Fitting an antibody Fv to an acyl carrier protein phosphodiesterase

The site on this Granulosicoccus acyl carrier protein phosphodiesterase posed a mixed chemical problem. A binder had to cover helical leucines, alanines and proline while accommodating the histidines, amides and acids around them. All structures and outcomes here were computed from models of the interface, and none was measured.

Target: MNFLAHTLLGFENADLIAGQVCGDFVRGSQLQHFPAGVEAGIRLHRHLDVFTDSHPALQAARGQMNDVPYRFSGIVIDVLFDHFLARQWSRFSQLSLSGHASSVHAALALHEPLLPPRLLRFMTVLESERILERNVDLSAIKQTLARLSRRSERFAPLAIDVEHLSRLVDHLQGPFESFHPDLQVAARRYLEVSFDSHILVNANLQE

Starting Fv, numbered sequentially along each chain: VH: QVQLQESGPGLVKPSETLSLTCSISGVSIDGRLLSWIRQSPGKGLEWIGYIFLVRITSYNPSLKSRLTISVDTSKNQFSLKITSVTAADTAVYYCASNNGESAAVLGYWGQGTPVTVSS VL: EIVLTQSPATLSVSPGGRASLSCRASQSINNYLSWYQQKPGQAPRLVIYGASKRATDISPRFSGSRSGTDFNLTISRMQSGDFAVYFCQQQFNEPWTFGQGTKLEIK

Modelled complex:
């Protein structure tokens, strides 16, 4: 999963949103120095990555991406699923996409003293490069994949041209529609089972 | 100069709705964390809740079922409603906002408005 | 809910003296601790945030410190305007909570 999906599943709660972002920047099991809602967001982030990696619809979709080597299929799916979310954003949130992006930046700012240095640097990029909002634009998706492809020679298959990327969009729409409702349910269930209701009373878990 | 000012009725009957408005001058309300706090001899200072970016709300669980905080950015105002009030809701009510020192720390406060719940 | 316990309830200090006020949190709150000054009939005024950072326009006579879950506000060279009630507040976990206050009065 990528940042737009994770932050959507902060359920309009500042602590959960901050934790969902922190999940890519924080390592280890010792999370007690975080506020309870932020810790819950970090653990949710990790749970949802595991859920995503094992989901049957995505495993099947990865096997049918003949244009993309299997080892990179997960990366392409993660990036394109944020594109599907952004393109159809009003289906998933009452906030505008730009309003959601502002709320993510604000949630991180509330917890700035506890954020890892890498995340503090990322906060500036998140806003200035409109990391969440640019997902609506397929050319920005292509540029993201192109940047990843230049990390080393073995990542070259991520340099996918626009015509192939458009075919992947058509191929992956069905898998997204099968997967995303299950992801929503998994996120809510994990929070309800794993944490006291008093910790999450202000999260929008009603759907 | 930043100023916050509470307004609303000072007397509310039991079971009715307490309704207050905070007017902000000197800065835009947009993008700010906006909070209500009350103070009573029995409970001291008690955080009621905040609203951030119009829709991100957080309410004290003790009040959540009766509580609404809302924003009107066109009037540079935000409001508090508490339904089904009792004598326990008698307090001085403050509005507050973050200042430039932090995104969350309440650096701007109104003068406070006393509200009595009595028949 | 995080309980903030302030001590003493009342502290008497002569003008020009030094005051030390204590706030103890019921659990770790990192540096998410603020101090407020309140005079009769007035709103609370922010003095310290982040456990030790002075708010804008607050005299360097005010200082805050933390040791674990114990927080202190120190006021040196007490002036007439410093005699007030002081509250600590945490914003680590919701609900945000306040201490019960310490009244700092003239000896």
């Amino acid at each position: 999963m990528n940042f737009l999906a994770h932050t959507l599943l902060g359920f309009e709660n500042a602590d959960l949103i901050a934790g969902q972002v922190c999940g890519d920047f924080v390592r280890g099991s010792q999370l007690q120095h975080f506020p309870a809602g932020v810790e819950a967001g970090i653990r949710l982030h990790r749970h949802l990555d595991v859920f995503t990696d094992s989901h049957p619809a995505l495993q099947a979709a990865r096997g049918q991406m003949n244009d993309v080597p299997y080892r990179f299929s997960g990366i392409v799916i993660d990036v394109l699923f944020d594109h599907f979310l952004a393109r159809q954003w009003s289906r998933f949130s009452q906030l505008s996409l730009s309003g959601h992006a502002s709320s993510v930046h604000a949630a991180l700012a509330l917890h700035e003293p506890l954020l890892p240095p890498r995340l503090l640097r990322f906060m500036t990029v998140l806003e200035s490069e409109r990391i969440l909002e640019r997902n609506v634009d397929l050319s920005a998706i292509k540029q993201t994949l192109a940047r990843l492809s230049r990390r080393s020679e073995r990542f070259a298959p991520l340099a996918i041209d626009v015509e192939h990327l458009s075919r992947l969009v058509d191929h992956l729409q069905g898998p997204f529609e099968s997967f995303h409702p299950d992801l929503q349910v998994a996120a809510r269930r994990y929070l309800e089972v794993s944490f006291d209701s008093h910790i999450l009373v202000n999260a929008n878990l009603q759907e | 100069q930043v100023q916050l000012q509470e307004s609303g009725p000072g007397l509310v009957k039991p079971s009715e709705t307490l309704s207050l408005t905070c007017s902000i001058s000197g800065v835009s309300i947009d993008g700010r964390l906006l909070s209500w706090i009350r103070q009573s001899p029995g409970k001291g200072l008690e955080w009621i809740g905040y609203i951030f970016l119009v829709r991100i709300t957080s309410y004290n669980p003790s009040l959540k079922s009766r509580l609404t905080i809302s924003v009107d950015t066109s009037k540079n105002q935000f409001s508090l409603k508490i339904t089904s009030v009792t004598a326990a809701d008698t307090a001085v009510y403050y509005c507050a906002s973050n200042n430039g020192e932090s995104a969350a720390v309440l650096g701007y406060w109104g003068q406070g408005t006393p509200v009595t719940v009595s028949s | 809910e995080i309980v903030l316990t302030q001590s003493p309830a009342t502290l008497s200090v002569s003008p020009g003296g030094r005051a030390s006020l204590s706030c103890r949190a019921s659990q770790s709150i990192n540096n998410y601790l603020s101090w407020y000054q309140q005079k009769p009939g007035q709103a609370p005024r922010l003095v310290i945030y982040g456990a030790s950072k002075r708010a804008t326009d607050i005299s360097p006579r005010f200082s805050g410190s933390r040791s674990g879950t114990d927080f202190n506000l120190t006021i040196s060279r007490m002036q007439s305007g410093d005699f007030a009630v002081y509250f600590c507040q945490q914003q680590f976990n919701e609900p945000w909570t306040f201490g019960q206050g310490t009244k700092l009065e003239i000896k």

Trial 1 combined heavy-chain T57L with light-chain N30K. T57 had grazed target N202, and N30 had rested on target L114. Predicted affinity was higher, and the pair became the current lead. L57 remained peripheral, while K30 kept L114 and reached target H33, which light-chain F92 released. Lysine's reach may have helped, but neither replacement was tested alone.

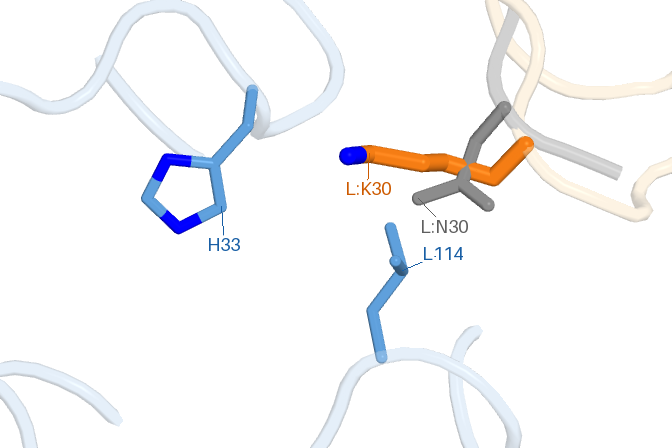
Light-chain N30K beside target H33 and L114, with the old side chain gray, the new one orange and target residues blue. Throughout, dashed lines are the polar contacts of just the one model drawn; only those that persist from model to model count as bonds in the text.

Trial 2 made heavy-chain G100E in CDR-H3, where glycine had no steady target contact. Computed binding went up, and the replacement was kept. Glutamate made no steady contact either, and small contacts elsewhere disappeared, so the contacts did not explain the gain.

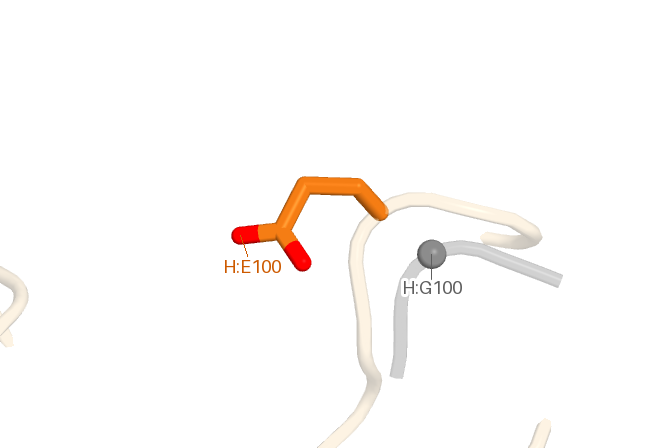
Heavy-chain G100E, with no target residue close enough to draw.

Trial 3 paired heavy-chain R55H and S58R. R55 had formed a salt bridge with target E12, hydrogen-bonded to Q94 and leaned on L95; S58 had hydrogen-bonded to target N202. Predicted affinity was far lower, and the complex could not be modelled reliably. Histidine lacks arginine's reach and dependable charge, while arginine may have crowded the serine's place.

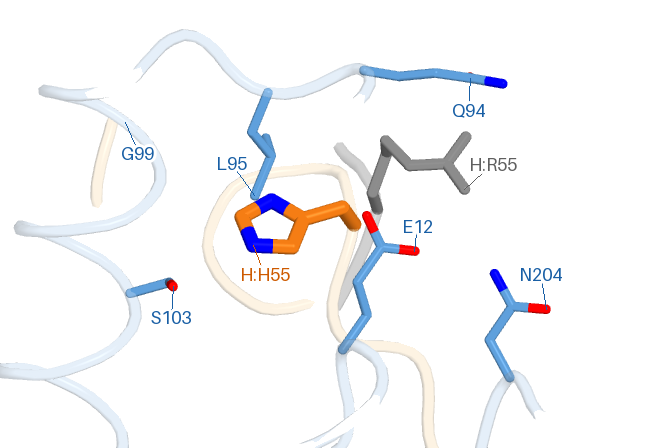
Heavy-chain R55H laid onto the earlier pose, near target E12, Q94 and L95.

Trial 4 tried heavy-chain S58Y with light-chain N31L. S58 had bonded to target N202, whereas N31 had only brushed target P113. Computed binding dropped sharply, with no trustworthy placement of the Fv. Bulk at 58 was again a suspect, though N31L could have contributed.

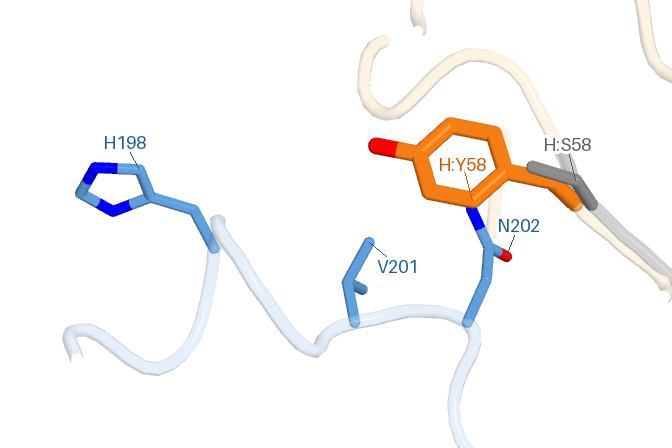
Heavy-chain S58Y laid onto the earlier pose, near target H198, V201 and N202.

Trial 5 introduced heavy-chain Y50Q and Y59P. Y50 had lightly touched target A14 and L110, and the Y59 backbone had hydrogen-bonded to target N202. The pair was predicted to impair binding severely, and the binding geometry became uncertain. Proline restricts the backbone and cannot donate a hydrogen bond, but losing the ring at 50 may also have mattered.

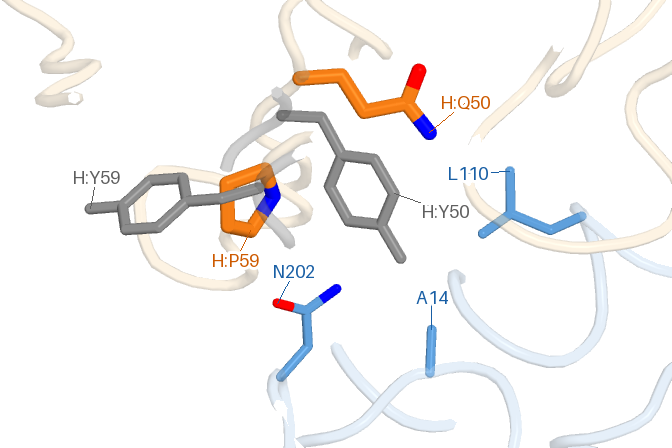
Heavy-chain Y59P and Y50Q with target A14, L110 and N202.

Trial 6 combined heavy-chain R55Y with light-chain K30T. R55 had engaged target E12, Q94 and L95, and K30 had spanned target H33 and L114. Predicted affinity was much lower, with no dependable model of the complex. Two long, positive side chains were lost together, so their separate costs stayed unknown.

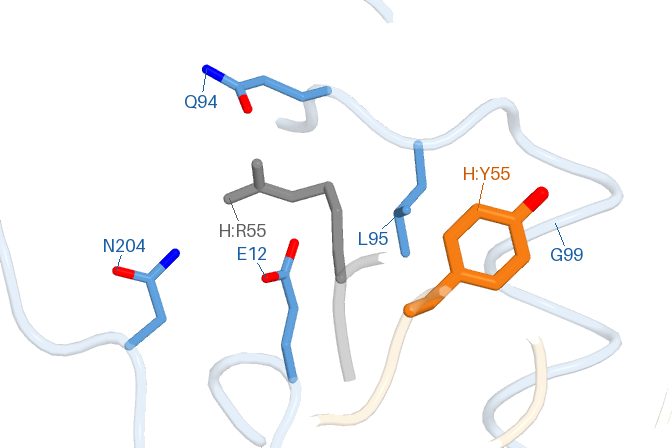
Heavy-chain R55Y near target E12, Q94 and L95.

Trial 7 made light-chain Y32F in CDR-L1. The tyrosine had hydrogen-bonded to target H111 and lain against H111, P113 and L114. Computed binding went down steeply. Phenylalanine kept P113 and L114 but lost H111, suggesting that this ring fitted poorly without its hydroxyl.

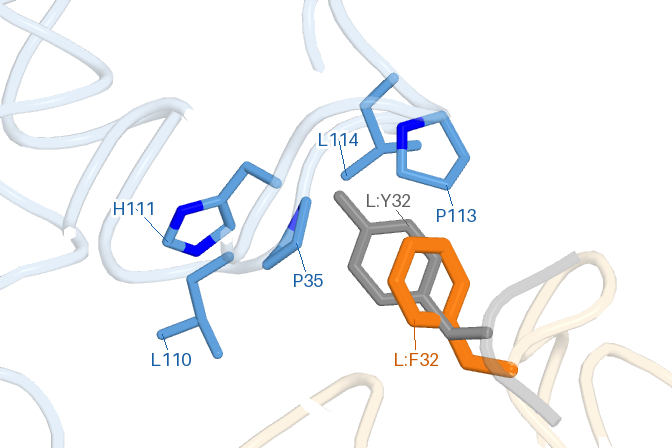
Light-chain Y32F among target H111, P113 and L114.

Trial 8 made heavy-chain F52L in CDR-H2, where the ring had covered target A106 and L110. This was predicted to improve binding, and it joined the current lead. Leucine touched the same residues, so a smaller, branched side chain may simply have fitted the nonpolar helix face better.

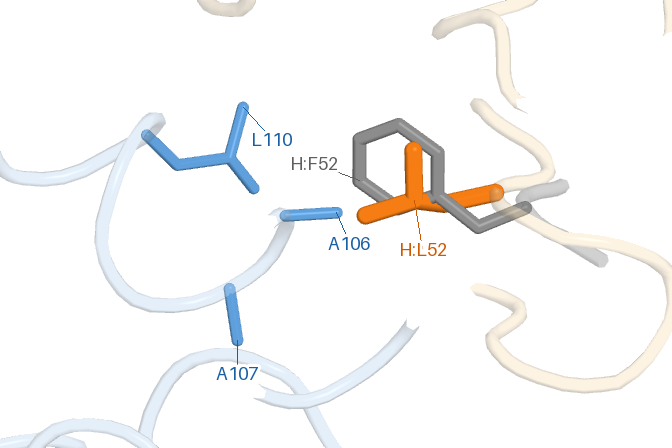
Heavy-chain F52L against target A106, A107 and L110.

Trial 9 tested light-chain Y32M, replacing the tyrosine that met target H111, P113 and L114. Predicted affinity was essentially unchanged, and the current lead stood. Methionine retained only L114, and light-chain E94 lost its hydrogen bond to target N202. However, light-chain F92 gained target L114, light-chain W96 gained L110, and heavy-chain A103 gained A109. The H111 bond was therefore dispensable here, perhaps because flexible methionine let its neighbours compensate.

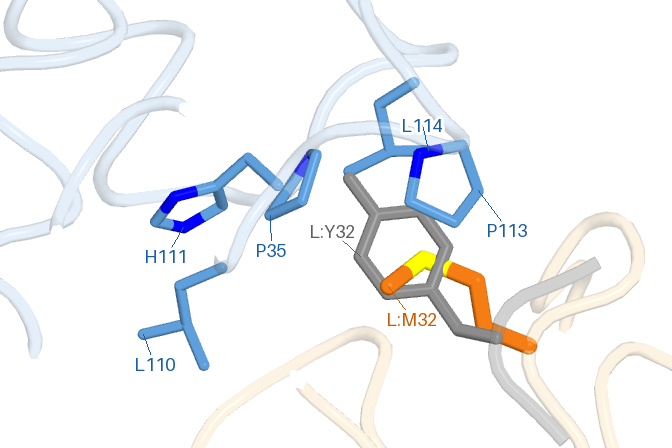
Light-chain Y32M among target H111, P113 and L114.

Trial 10 repeated light-chain Y32F, now alongside heavy-chain L52, with tyrosine still bonded to target H111. Computed binding fell, though less than in trial 7. Contact with H111 vanished, as did the bond from light-chain E94 to target N202. The rigid ring seemed to allow less compensation than methionine had.

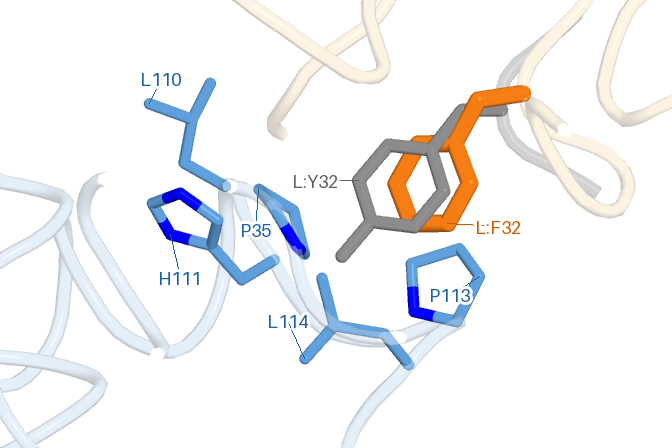
Light-chain Y32F with target P35, L110, H111, P113 and L114.

Trial 11 made heavy-chain L57Y, where leucine had skimmed target E12 and N202. Predicted affinity was lower. Tyrosine only grazed N202, gaining no contact for its bulk, although such faint contacts hardly explained the loss.

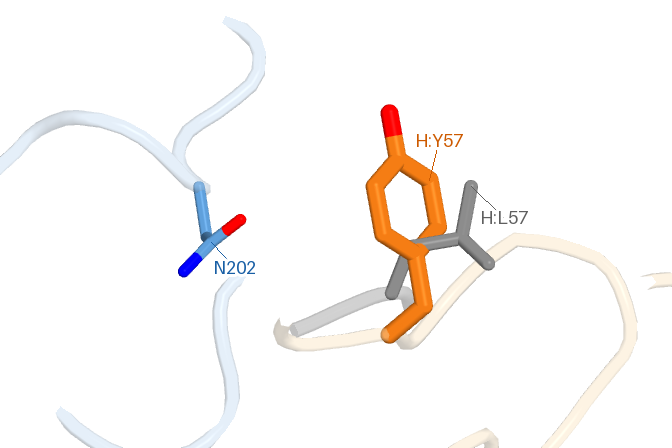
Heavy-chain L57Y near target N202.

Trial 12 paired heavy-chain Y50L and S58N, whose original side chains had rested on target L110 and N202, respectively. Computed binding went down by a wide margin. L50 had no steady contact and N58 scarcely reached N202, although light-chain W96 picked up L110. Either weakened contact could have been responsible.

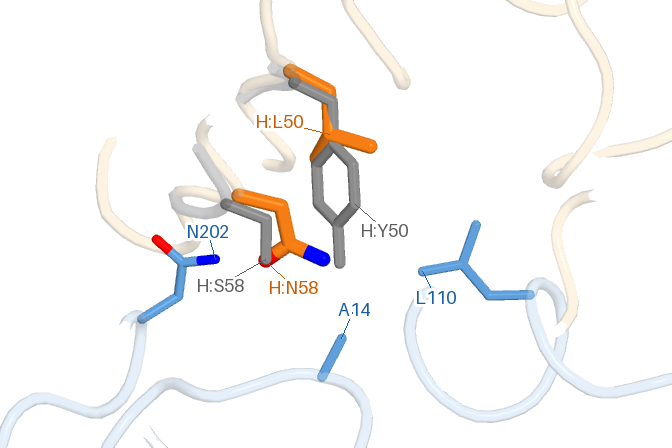
Heavy-chain S58N and Y50L with target A14, L110 and N202.

Trial 13 made light-chain N31D, at a position just touching target P113. Predicted affinity held about level, and the replacement was not kept. Aspartate had no steady contact, consistent with a marginal position where the charge mattered little.

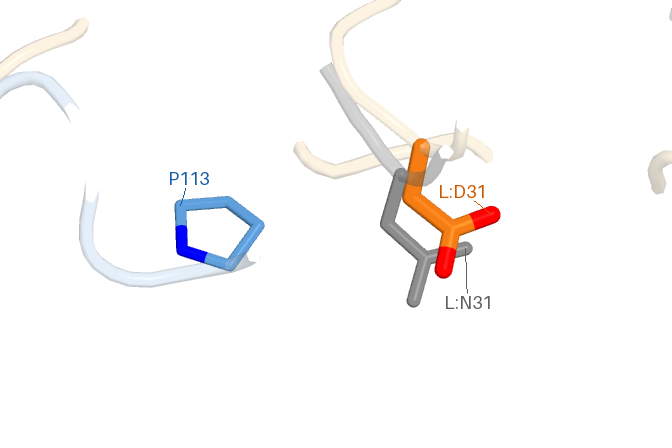
Light-chain N31D near target P113.

Trial 14 combined heavy-chain L53S and A104W. L53 had sat against target S102 and S103, and A104 against target L110. Computed binding rose, making this the current lead. S53 kept only S103, while W104 covered both L110 and P113. Light-chain W96 also gained L110, and heavy-chain R55 left target Q94. The broad indole plausibly buried more nonpolar surface and serine may have suited its polar neighbour, but their contributions were not separated.

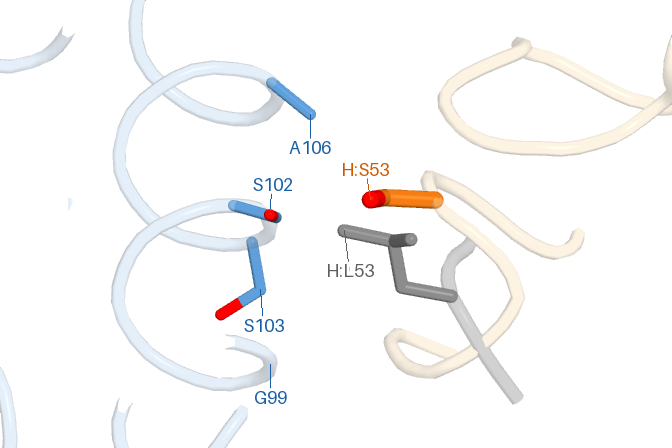
Heavy-chain L53S near target S102, S103 and A106.

Trial 15 tried heavy-chain Y50S and W104F. Both old rings had contacted target L110, with W104 also covering P113. The pair was predicted to impair binding. F104 kept both contacts, but S50 had no steady partner, heavy-chain L33 lost L110, and heavy-chain S58 lost its hydrogen bond to target N202. Thinner coverage of L110 was a likely cause.

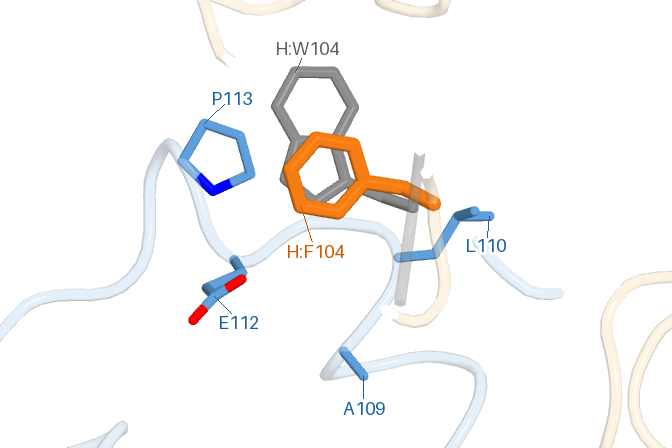
Heavy-chain W104F near target L110 and P113.

Trial 16 made light-chain F92T in CDR-L3, where the ring had lain against target F34 and P35. Predicted affinity was far lower. Threonine only brushed P35, light-chain Y32 switched its hydrogen bond from target H111 to the L110 backbone, and light-chain N93 lost its bond to the target A36 backbone. The ring apparently both covered this loop and steadied neighbouring contacts.

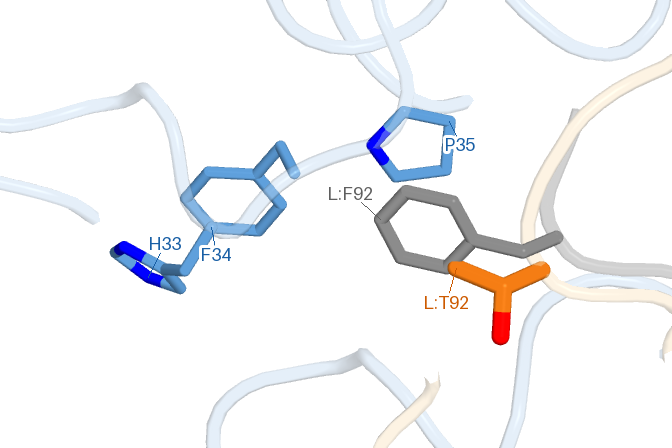
Light-chain F92T beside target H33, F34 and P35.

The best design came from trial 14, with a confidently modelled interface and far higher predicted affinity than the start. It carried heavy-chain F52L, L53S, T57L, G100E and A104W, plus light-chain N30K.

Final Fv: VH: QVQLQESGPGLVKPSETLSLTCSISGVSIDGRLLSWIRQSPGKGLEWIGYILSVRILSYNPSLKSRLTISVDTSKNQFSLKITSVTAADTAVYYCASNNEESAWVLGYWGQGTPVTVSS VL: EIVLTQSPATLSVSPGGRASLSCRASQSIKNYLSWYQQKPGQAPRLVIYGASKRATDISPRFSGSRSGTDFNLTISRMQSGDFAVYFCQQQFNEPWTFGQGTKLEIK

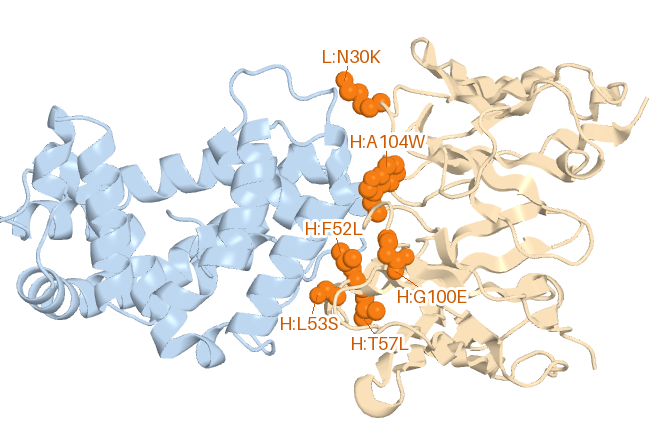
The final complex, with the target pale blue, the binder pale orange and side chains differing from the start as orange spheres.

Overall, the predictions favored generous nonpolar coverage of target L110 and P113, supplied by heavy-chain L33, Y50 and W104 and light-chain W96, with compact heavy-chain L52 over target A106. They favored an aromatic ring at light-chain 92 against target F34 and P35. Near target H111 and L114, light-chain 32 suited tyrosine or methionine, with phenylalanine to be avoided.

At the edges, the predictions favored long side chains at heavy-chain R55, beside target L95, and light-chain K30, beside target L114. Target N202 was best served by small, polar heavy-chain S58 and an undisturbed backbone at heavy-chain 59, with leucine preferred to tyrosine at 57. Shortening 55 or 30, enlarging 58, shrinking 50 and placing proline at 59 all accompanied predicted losses, but only in pairs, so these cautions remained provisional.